Designing a nanobody against MfpA

The target is the pentapeptide repeat protein MfpA from Pedobacter sp.: MNSNYVADKSFEKTDFRTIGLPSGEYEACRFTDCDFSECDFSNFSFTDCEFVDSNLSLVKLIYTGFRDVRFTCCKMMGLHFDQCNDFGLSFSFDKCVLDQSVFFRKKLKKIIFKNCQLK

The starting nanobody, numbered sequentially along its chain: QVQLQESGGGLVQPGGSLRLSCAASGSISSLGAMGWYRQPPGKQREWVATIFSNGVIFYADSVKGRFAISRDNAKNTVYLQMNDLKPEDTAVYYCNASRRDDGSWGQGTQVTVSS

Computed backbone of the complex, before any changes:
Amino acid sequence: MNSNYVADKSFEKTDFRTIGLPSGEYEACRFTDCDFSECDFSNFSFTDCEFVDSNLSLVKLIYTGFRDVRFTCCKMMGLHFDQCNDFGLSFSFDKCVLDQSVFFRKKLKKIIFKNCQLK
Amino acid sequence: QVQLQESGGGLVQPGGSLRLSCAASGSISSLGAMGWYRQPPGKQREWVATIFSNGVIFYADSVKGRFAISRDNAKNTVYLQMNDLKPEDTAVYYCNASRRDDGSWGQGTQVTVSS
Repeated sequence: MNSNYVADKSFEKTDFRTIGLPSGEYEACRFTDCDFSECDFSNFSFTDCEFVDSNLSLVKLIYTGFRDVRFTCCKMMGLHFDQCNDFGLSFSFDKCVLDQSVFFRKKLKKIIFKNCQLK
Repeated sequence: QVQLQESGGGLVQPGGSLRLSCAASGSISSLGAMGWYRQPPGKQREWVATIFSNGVIFYADSVKGRFAISRDNAKNTVYLQMNDLKPEDTAVYYCNASRRDDGSWGQGTQVTVSS
């Protein structure tokens, strides 16, 4: 199993389109001004993480865990949040572009969006 | 813009070692990530290892335990120590510097593992 565990780290100004973020568990990590567009987060776990000023458009989210994750000023177009691992799912969005993204049908009313663009 | 130059490649017998260097024309302390890729004969370029400015290191499964990436910010250089080399490690090795708006690649250095 090639699972990595990364805790309490900040990643800044990194273009992950070329190298990808390695698969694993990320706890209390902050990603600022990073480009993850079209990356594959399948089976990743993020707990108590924050994404700021980052591009996550078209990232694959198959069975991706999000627990206490915050997205601020992120470009998040075309994401399939309905494919996430729903165990303990907790996230929020502030000032994000979420066009063409899909959410859990029954949980849509419980997700908090502040100053976001949705189509 | 950071310019990169790889060195340290060569011909080595199986089980041998080589140390690759990637010298940068400017400071690497502000770069988000630096890494190594390789292109085996007739194959696509594949990822080998990445070292992040925050000290986090990742390796491809095929090289874990045999290769070690490191950086020396004072010399603006990233290294790849390659031990227990195998014929399948034969490739052109490329250095990459990642930052949001200015990703850079080196010229490549040939590593040949042959008896």

Every structure here, and every verdict on whether a change helps, hurts or preserves binding, is computed rather than measured.

1. Q: What does L31I/S53N/G103S do to three binder residues, one per CDR loop, that have no steady contact with the target? A: It brings a predicted gain and becomes the reference, the design that subsequent candidates build on and are compared with. Ser103 hydrogen-bonds to and rests against target Thr18, Ile31 grazes target Lys13, and Asn53 makes no lasting contact. Binder Gly32 and Arg99 also gain backbone-to-backbone hydrogen bonds with target Lys13 and Asp15, respectively. That pairing may explain the gain, though no single substitution can be credited.

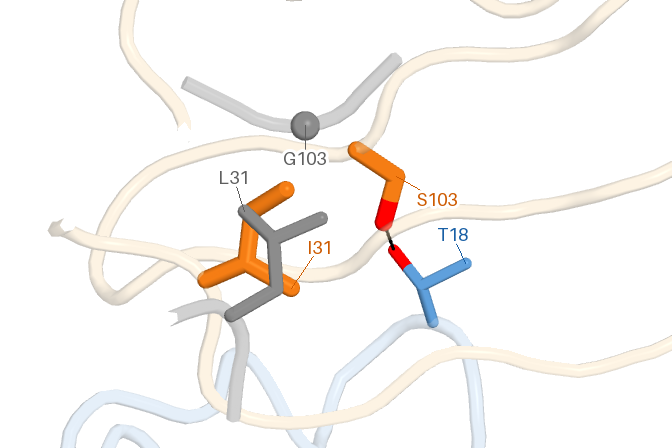
G103S and L31I with target Thr18; old side chains are gray, new ones orange and target residues blue. In every panel, a dashed line is a polar contact in that particular model; only those that persist from model to model count as bonds in the text.

2. Q: Binder Gly32 in CDR1 pairs its backbone with that of target Lys13, so what happens with G32L? A: The candidate scores below the reference. Leucine lies against Lys13 without the backbone bond, and binder Ser98 loses its hydrogen bond to target Asp15. A bulky side chain probably keeps the two backbones apart.

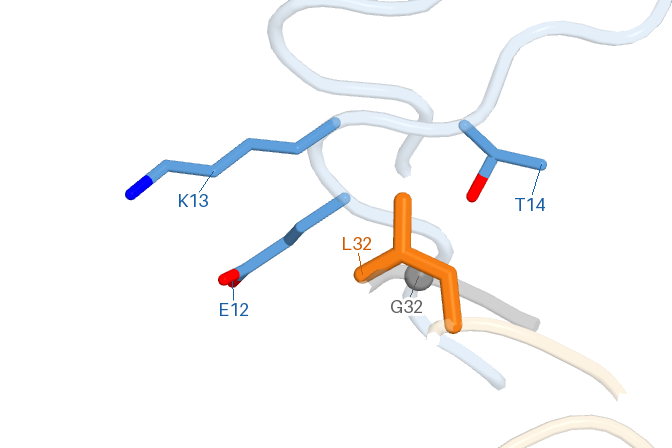
G32L with target Glu12, Lys13 and Thr14.

3. Q: How does V56D fare, given that this CDR2 valine nestles against target Lys9 and Phe11? A: The predicted loss is large, and the nanobody cannot be placed reliably on the target. Although the lysine offers an opposite charge, its hydrocarbon stem and the neighboring ring likely prefer a nonpolar partner.

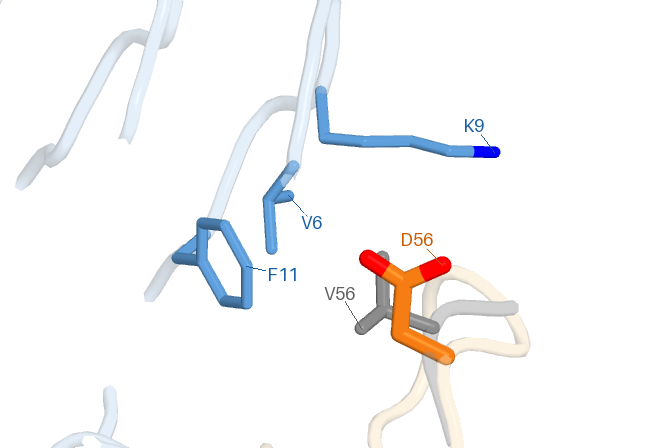
V56D with target Val6, Lys9 and Phe11.

4. Q: What about D102S, at a CDR3 aspartate that only brushes target Asp15? A: It is predicted to strengthen binding and is carried forward. The backbone of Ser102 hydrogen-bonds to Asp15, and that of binder Ser29 to target Lys13. Removing a negative charge beside another plausibly lets the loop settle, despite a few contacts lost elsewhere.

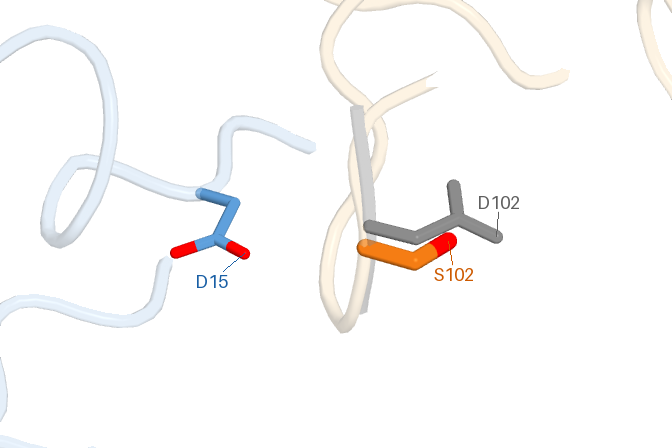
D102S with target Asp15.

5. Q: Binder Phe52 in CDR2 sits against target Phe11, Phe16 and Ile19. What does F52E do? A: It scores far below the reference. Glutamate still touches both rings and hydrogen-bonds to target Thr14, but it loses Ile19, while binder Phe58 leaves target Asn4 and Val6. The new bond probably cannot repay the cost of putting a charge in a hydrophobic patch.

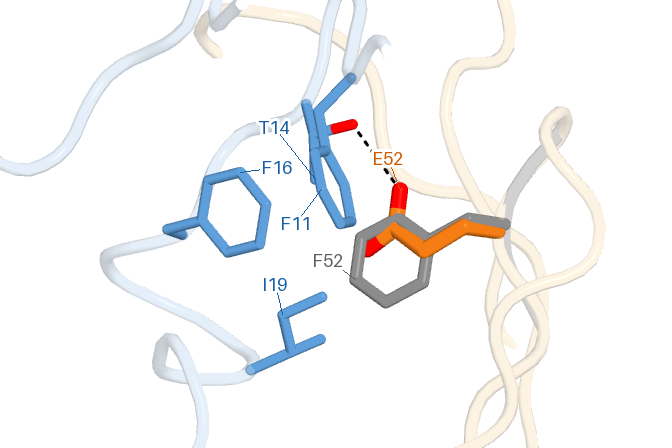
F52E with target Phe11, Thr14, Phe16 and Ile19.

6. Q: How does G32R affect the glycine whose backbone pairs with target Lys13? A: This candidate is expected to be a weaker binder. Arginine lies along Lys13, bringing two positive charges together, and the backbone bond disappears. Repulsion may contribute, but neutral leucine loses the same bond, so bulk is the likelier common cause.

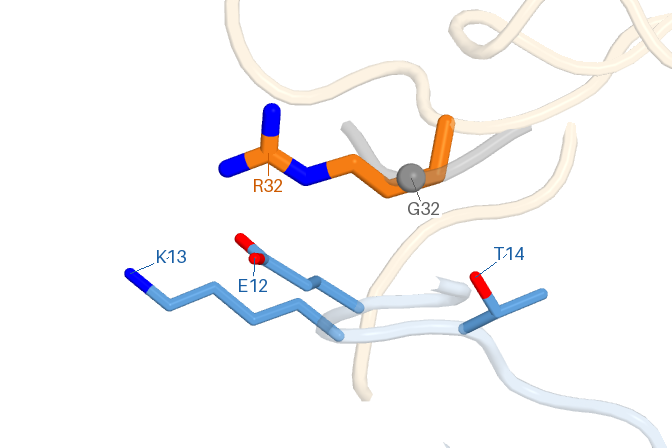
G32R with target Glu12, Lys13 and Thr14.

7. Q: Binder Ser30 in CDR1 makes only glancing contact with target Lys13. What comes of S30R? A: A predicted loss. Arg30 forms a salt bridge with target Asp33 but also presses against the positive Lys13, which loses its hydrogen bonds to binder Ser29 and Gly32. The disruption seems to outweigh the salt bridge.

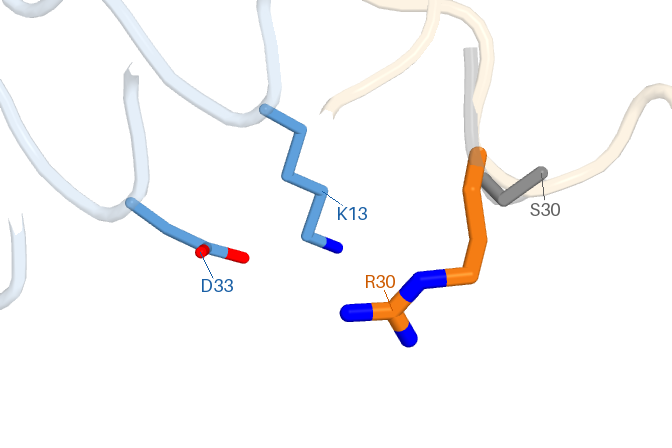
S30R with target Lys13 and Asp33.

8. Q: Binder Phe52 and Val56 cover the patch around target Phe11, while binder Ser103 hydrogen-bonds to target Thr18. How does F52L/V56M/S103L compare? A: It scores far below the reference, with no dependable model of the complex. Hydrophobic character alone may not be enough without the matching shape, but the three effects cannot be separated.

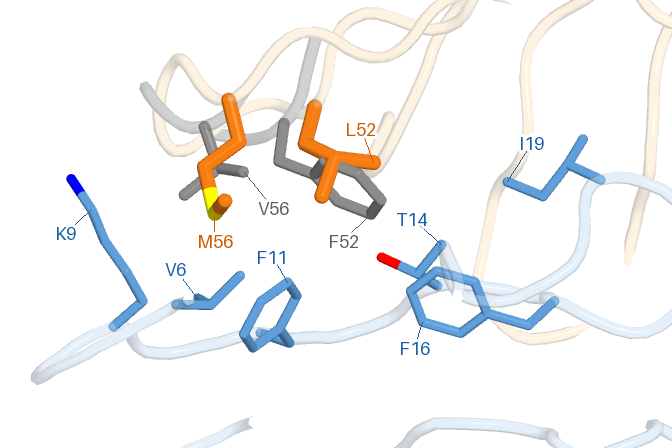
V56M and F52L with target Val6, Lys9, Phe11, Thr14, Phe16 and Ile19.

9. Q: What happens when F52G removes the ring that meets target Phe11, Phe16 and Ile19? A: Binding is predicted to weaken greatly, and no convincing bound arrangement emerges. Glycine adds no charge, which suggests that the ring's packing matters in itself, though extra loop flexibility could also contribute.

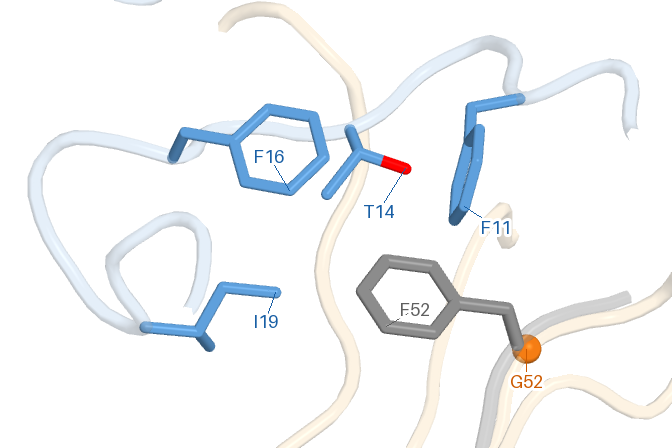
F52G laid onto the reference's pose, with target Phe11, Thr14, Phe16 and Ile19.

10. Q: Binder Arg100 in CDR3 forms a salt bridge with target Asp33, touches target Cys34 and hydrogen-bonds to the target backbone at Lys13 and Asp53. What does R100K change? A: The result is a predicted loss. Lysine keeps all these interactions, although binder Ser102 loses its bond to target Asp15. The contacts at position 100 do not explain the preference for arginine.

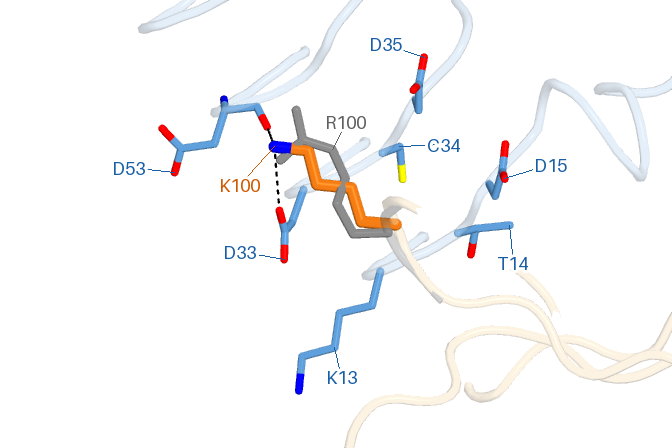
R100K with target Lys13, Asp15, Asp33, Cys34 and Asp53.

11. Q: Binder Phe58 in CDR2 rests on target Asn4, Val6 and Pro22, while Ser98 and Asp101 in CDR3 hydrogen-bond to target Asp15 and Arg17, respectively. Where does F58V/S98Y/D101F land? A: It scores far below the reference, and its position on the target is uncertain. Shrinking one side chain may remove packing and enlarging the others may crowd CDR3, but neither effect is isolated.

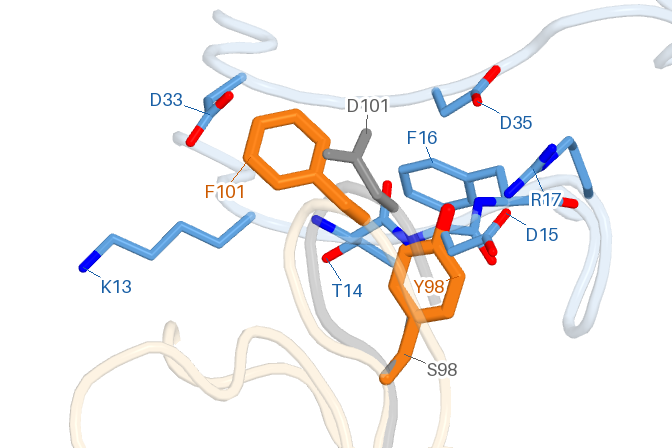
S98Y and D101F laid onto the reference's pose, with target residues including Asp15, Arg17 and Asp35.

12. Q: Binder Ile31 in CDR1 only skims target Lys13. What is the effect of I31A? A: It is predicted to weaken binding. Alanine has no steady target contact, binder Ser29 loses its bond to Lys13, and framework Tyr37 of the binder loses target Thr18 and Ile19. Isoleucine may help indirectly by supporting the loop's shape.

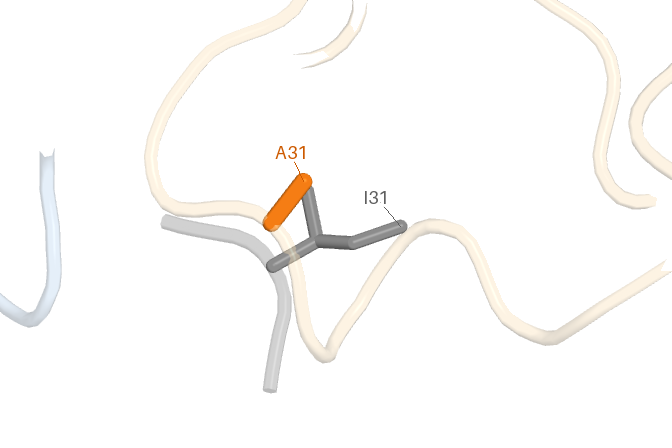
I31A, with no target residue close enough to be drawn.

13. Q: What does R99N do to the CDR3 residue whose backbone pairs with target Asp15? A: A weaker binder is expected. Asparagine merely grazes target Lys13 and Asp15, and the backbone pairing vanishes both here and at binder Gly32. The arginine side chain may help hold the main chain in place.

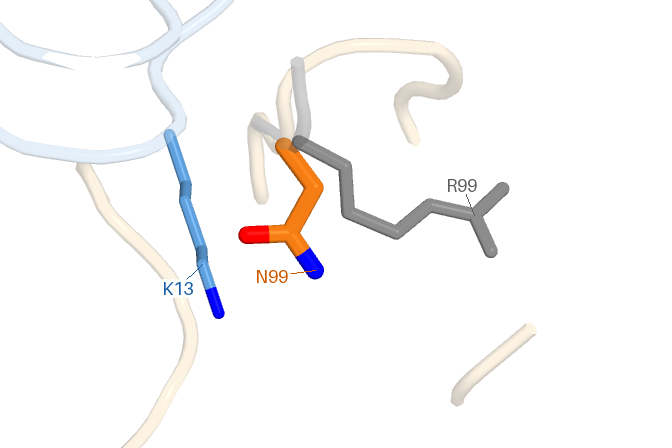
R99N with target Lys13.

14. Q: Binder Ser30 brushes target Lys13, binder Asn96 brushes target Thr18 and Ile19, and the backbone of binder Asp101 bonds to target Arg17. What follows from S30M/N96D/D101N? A: A large predicted loss, with no trustworthy placement to inspect. A new charge near the nonpolar Ile19 is one possible cause, but any of the three substitutions could be responsible.

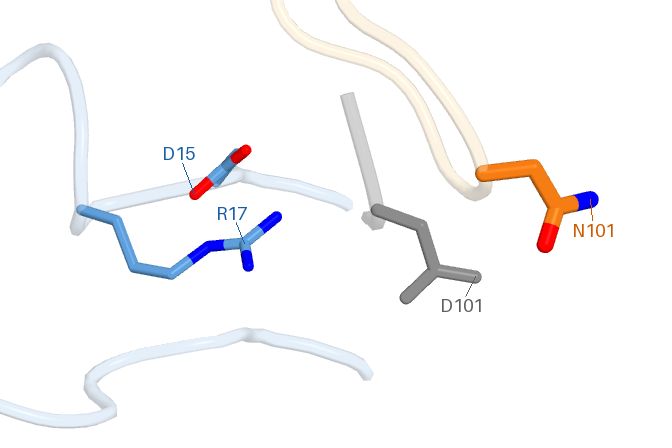
D101N laid onto the reference's pose, with target Asp15 and Arg17.

15. Q: How does S103W fare, replacing the CDR3 serine that hydrogen-bonds to target Thr18? A: It scores below the reference. Tryptophan lies against target Asp15 and Thr18, but binder Ser29, Gly32 and Asp101 all lose backbone hydrogen bonds to the target. The large ring probably pushes the loops out of alignment.

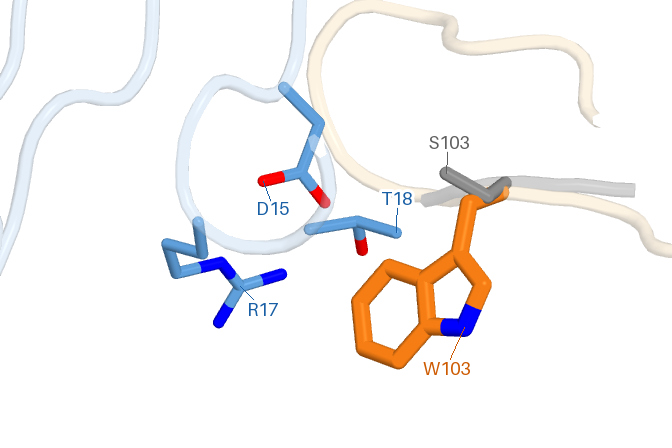
S103W with target Asp15, Arg17 and Thr18.

16. Q: Binder Asp101 reaches target Arg17 through a backbone hydrogen bond. What does D101S do? A: It gives a predicted gain and becomes the reference. Serine keeps that bond and adds one to target Asp35, although binder Ser103 loses its bond to target Thr18. As at binder position 102, a small neutral hydroxyl seems to suit this acidic area better than a carboxylate.

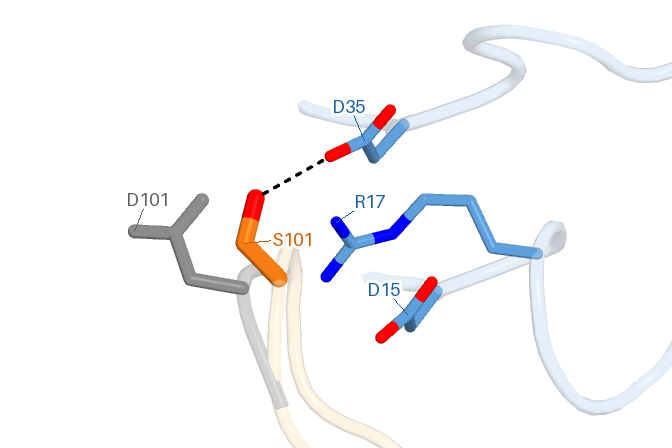
D101S with target Asp15, Arg17 and Asp35.

17. Q: Binder Arg100 now pairs its backbone with target Lys13 and Asp15 while still engaging target Asp33, Cys34 and Asp53. What happens with R100V? A: The candidate is expected to be a much weaker binder. Valine touches Lys13 and Asp33 but makes neither the salt bridge nor the hydrogen bonds. Since lysine keeps such interactions and costs less, length and positive charge both appear to matter.

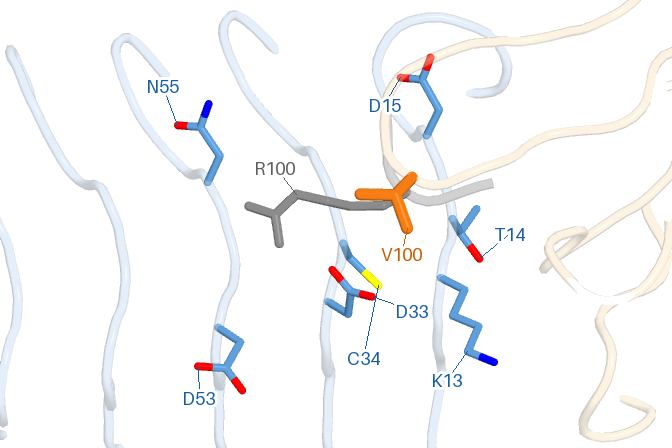
R100V with target Lys13, Asp15, Asp33, Cys34 and Asp53.

18. Q: The backbone of binder Ser29 bonds to target Lys13, binder Phe52 meets target Phe11 and Phe16, and binder Phe58 covers target Asn4, Val6 and Pro22. How does S29E/F52T/F58V compare? A: It is predicted to weaken binding sharply, leaving the complex poorly defined. Losing both rings is a plausible cause, consistent with the other Phe52 variants, though the individual shares are unknown.

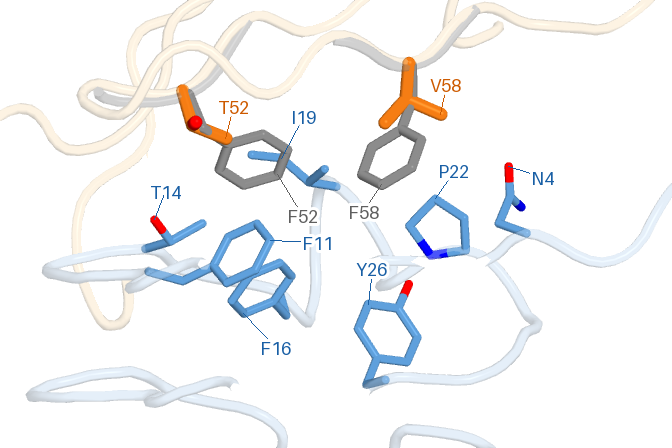
F58V and F52T laid onto the reference's pose, with target residues including Asn4, Phe11, Phe16 and Pro22.

The best design is candidate 16, which carries L31I/S53N/D101S/D102S/G103S and is expected to be a far stronger binder than the start: QVQLQESGGGLVQPGGSLRLSCAASGSISSIGAMGWYRQPPGKQREWVATIFNNGVIFYADSVKGRFAISRDNAKNTVYLQMNDLKPEDTAVYYCNASRRSSSSWGQGTQVTVSS

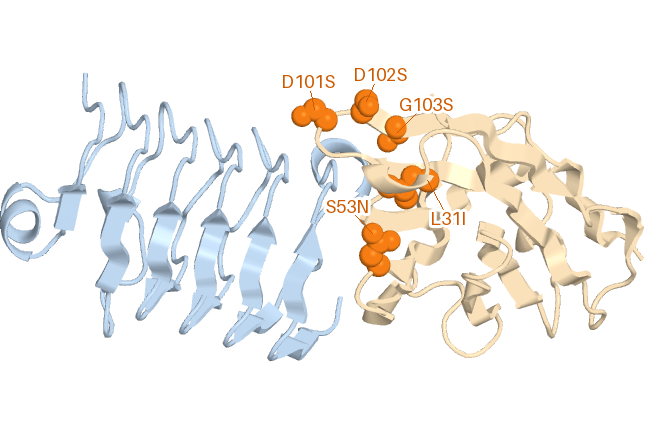
The final complex, with the target pale blue, the binder pale orange and side chains that differ from the start as orange spheres.

So what does MfpA want from a binder? In CDR2, the predictions favor a hydrophobic face: aromatic Phe52 against target Phe11 and Phe16, and nonpolar Val56 against target Lys9 and Phe11. An acidic residue at either position brings a large predicted loss. Binder Phe58 extends this face to target Asn4, Val6 and Pro22, although it is never changed alone.

In CDR3, they favor a long, positive side chain at 100, preferably arginine, to reach target Asp33 and the backbone of target Asp53. Binder positions 101 and 102, beside target Asp35 and Asp15, do better with serine than with aspartate.

They also favor preserving the backbone hydrogen bonds to target Lys13 and Asp15, with glycine at binder position 32 and apparent support from binder Ile31 and Arg99. That means avoiding bulk at binder positions 32 and 103 and added positive charge in CDR1 beside target Lys13, even when the new side chain makes contacts of its own.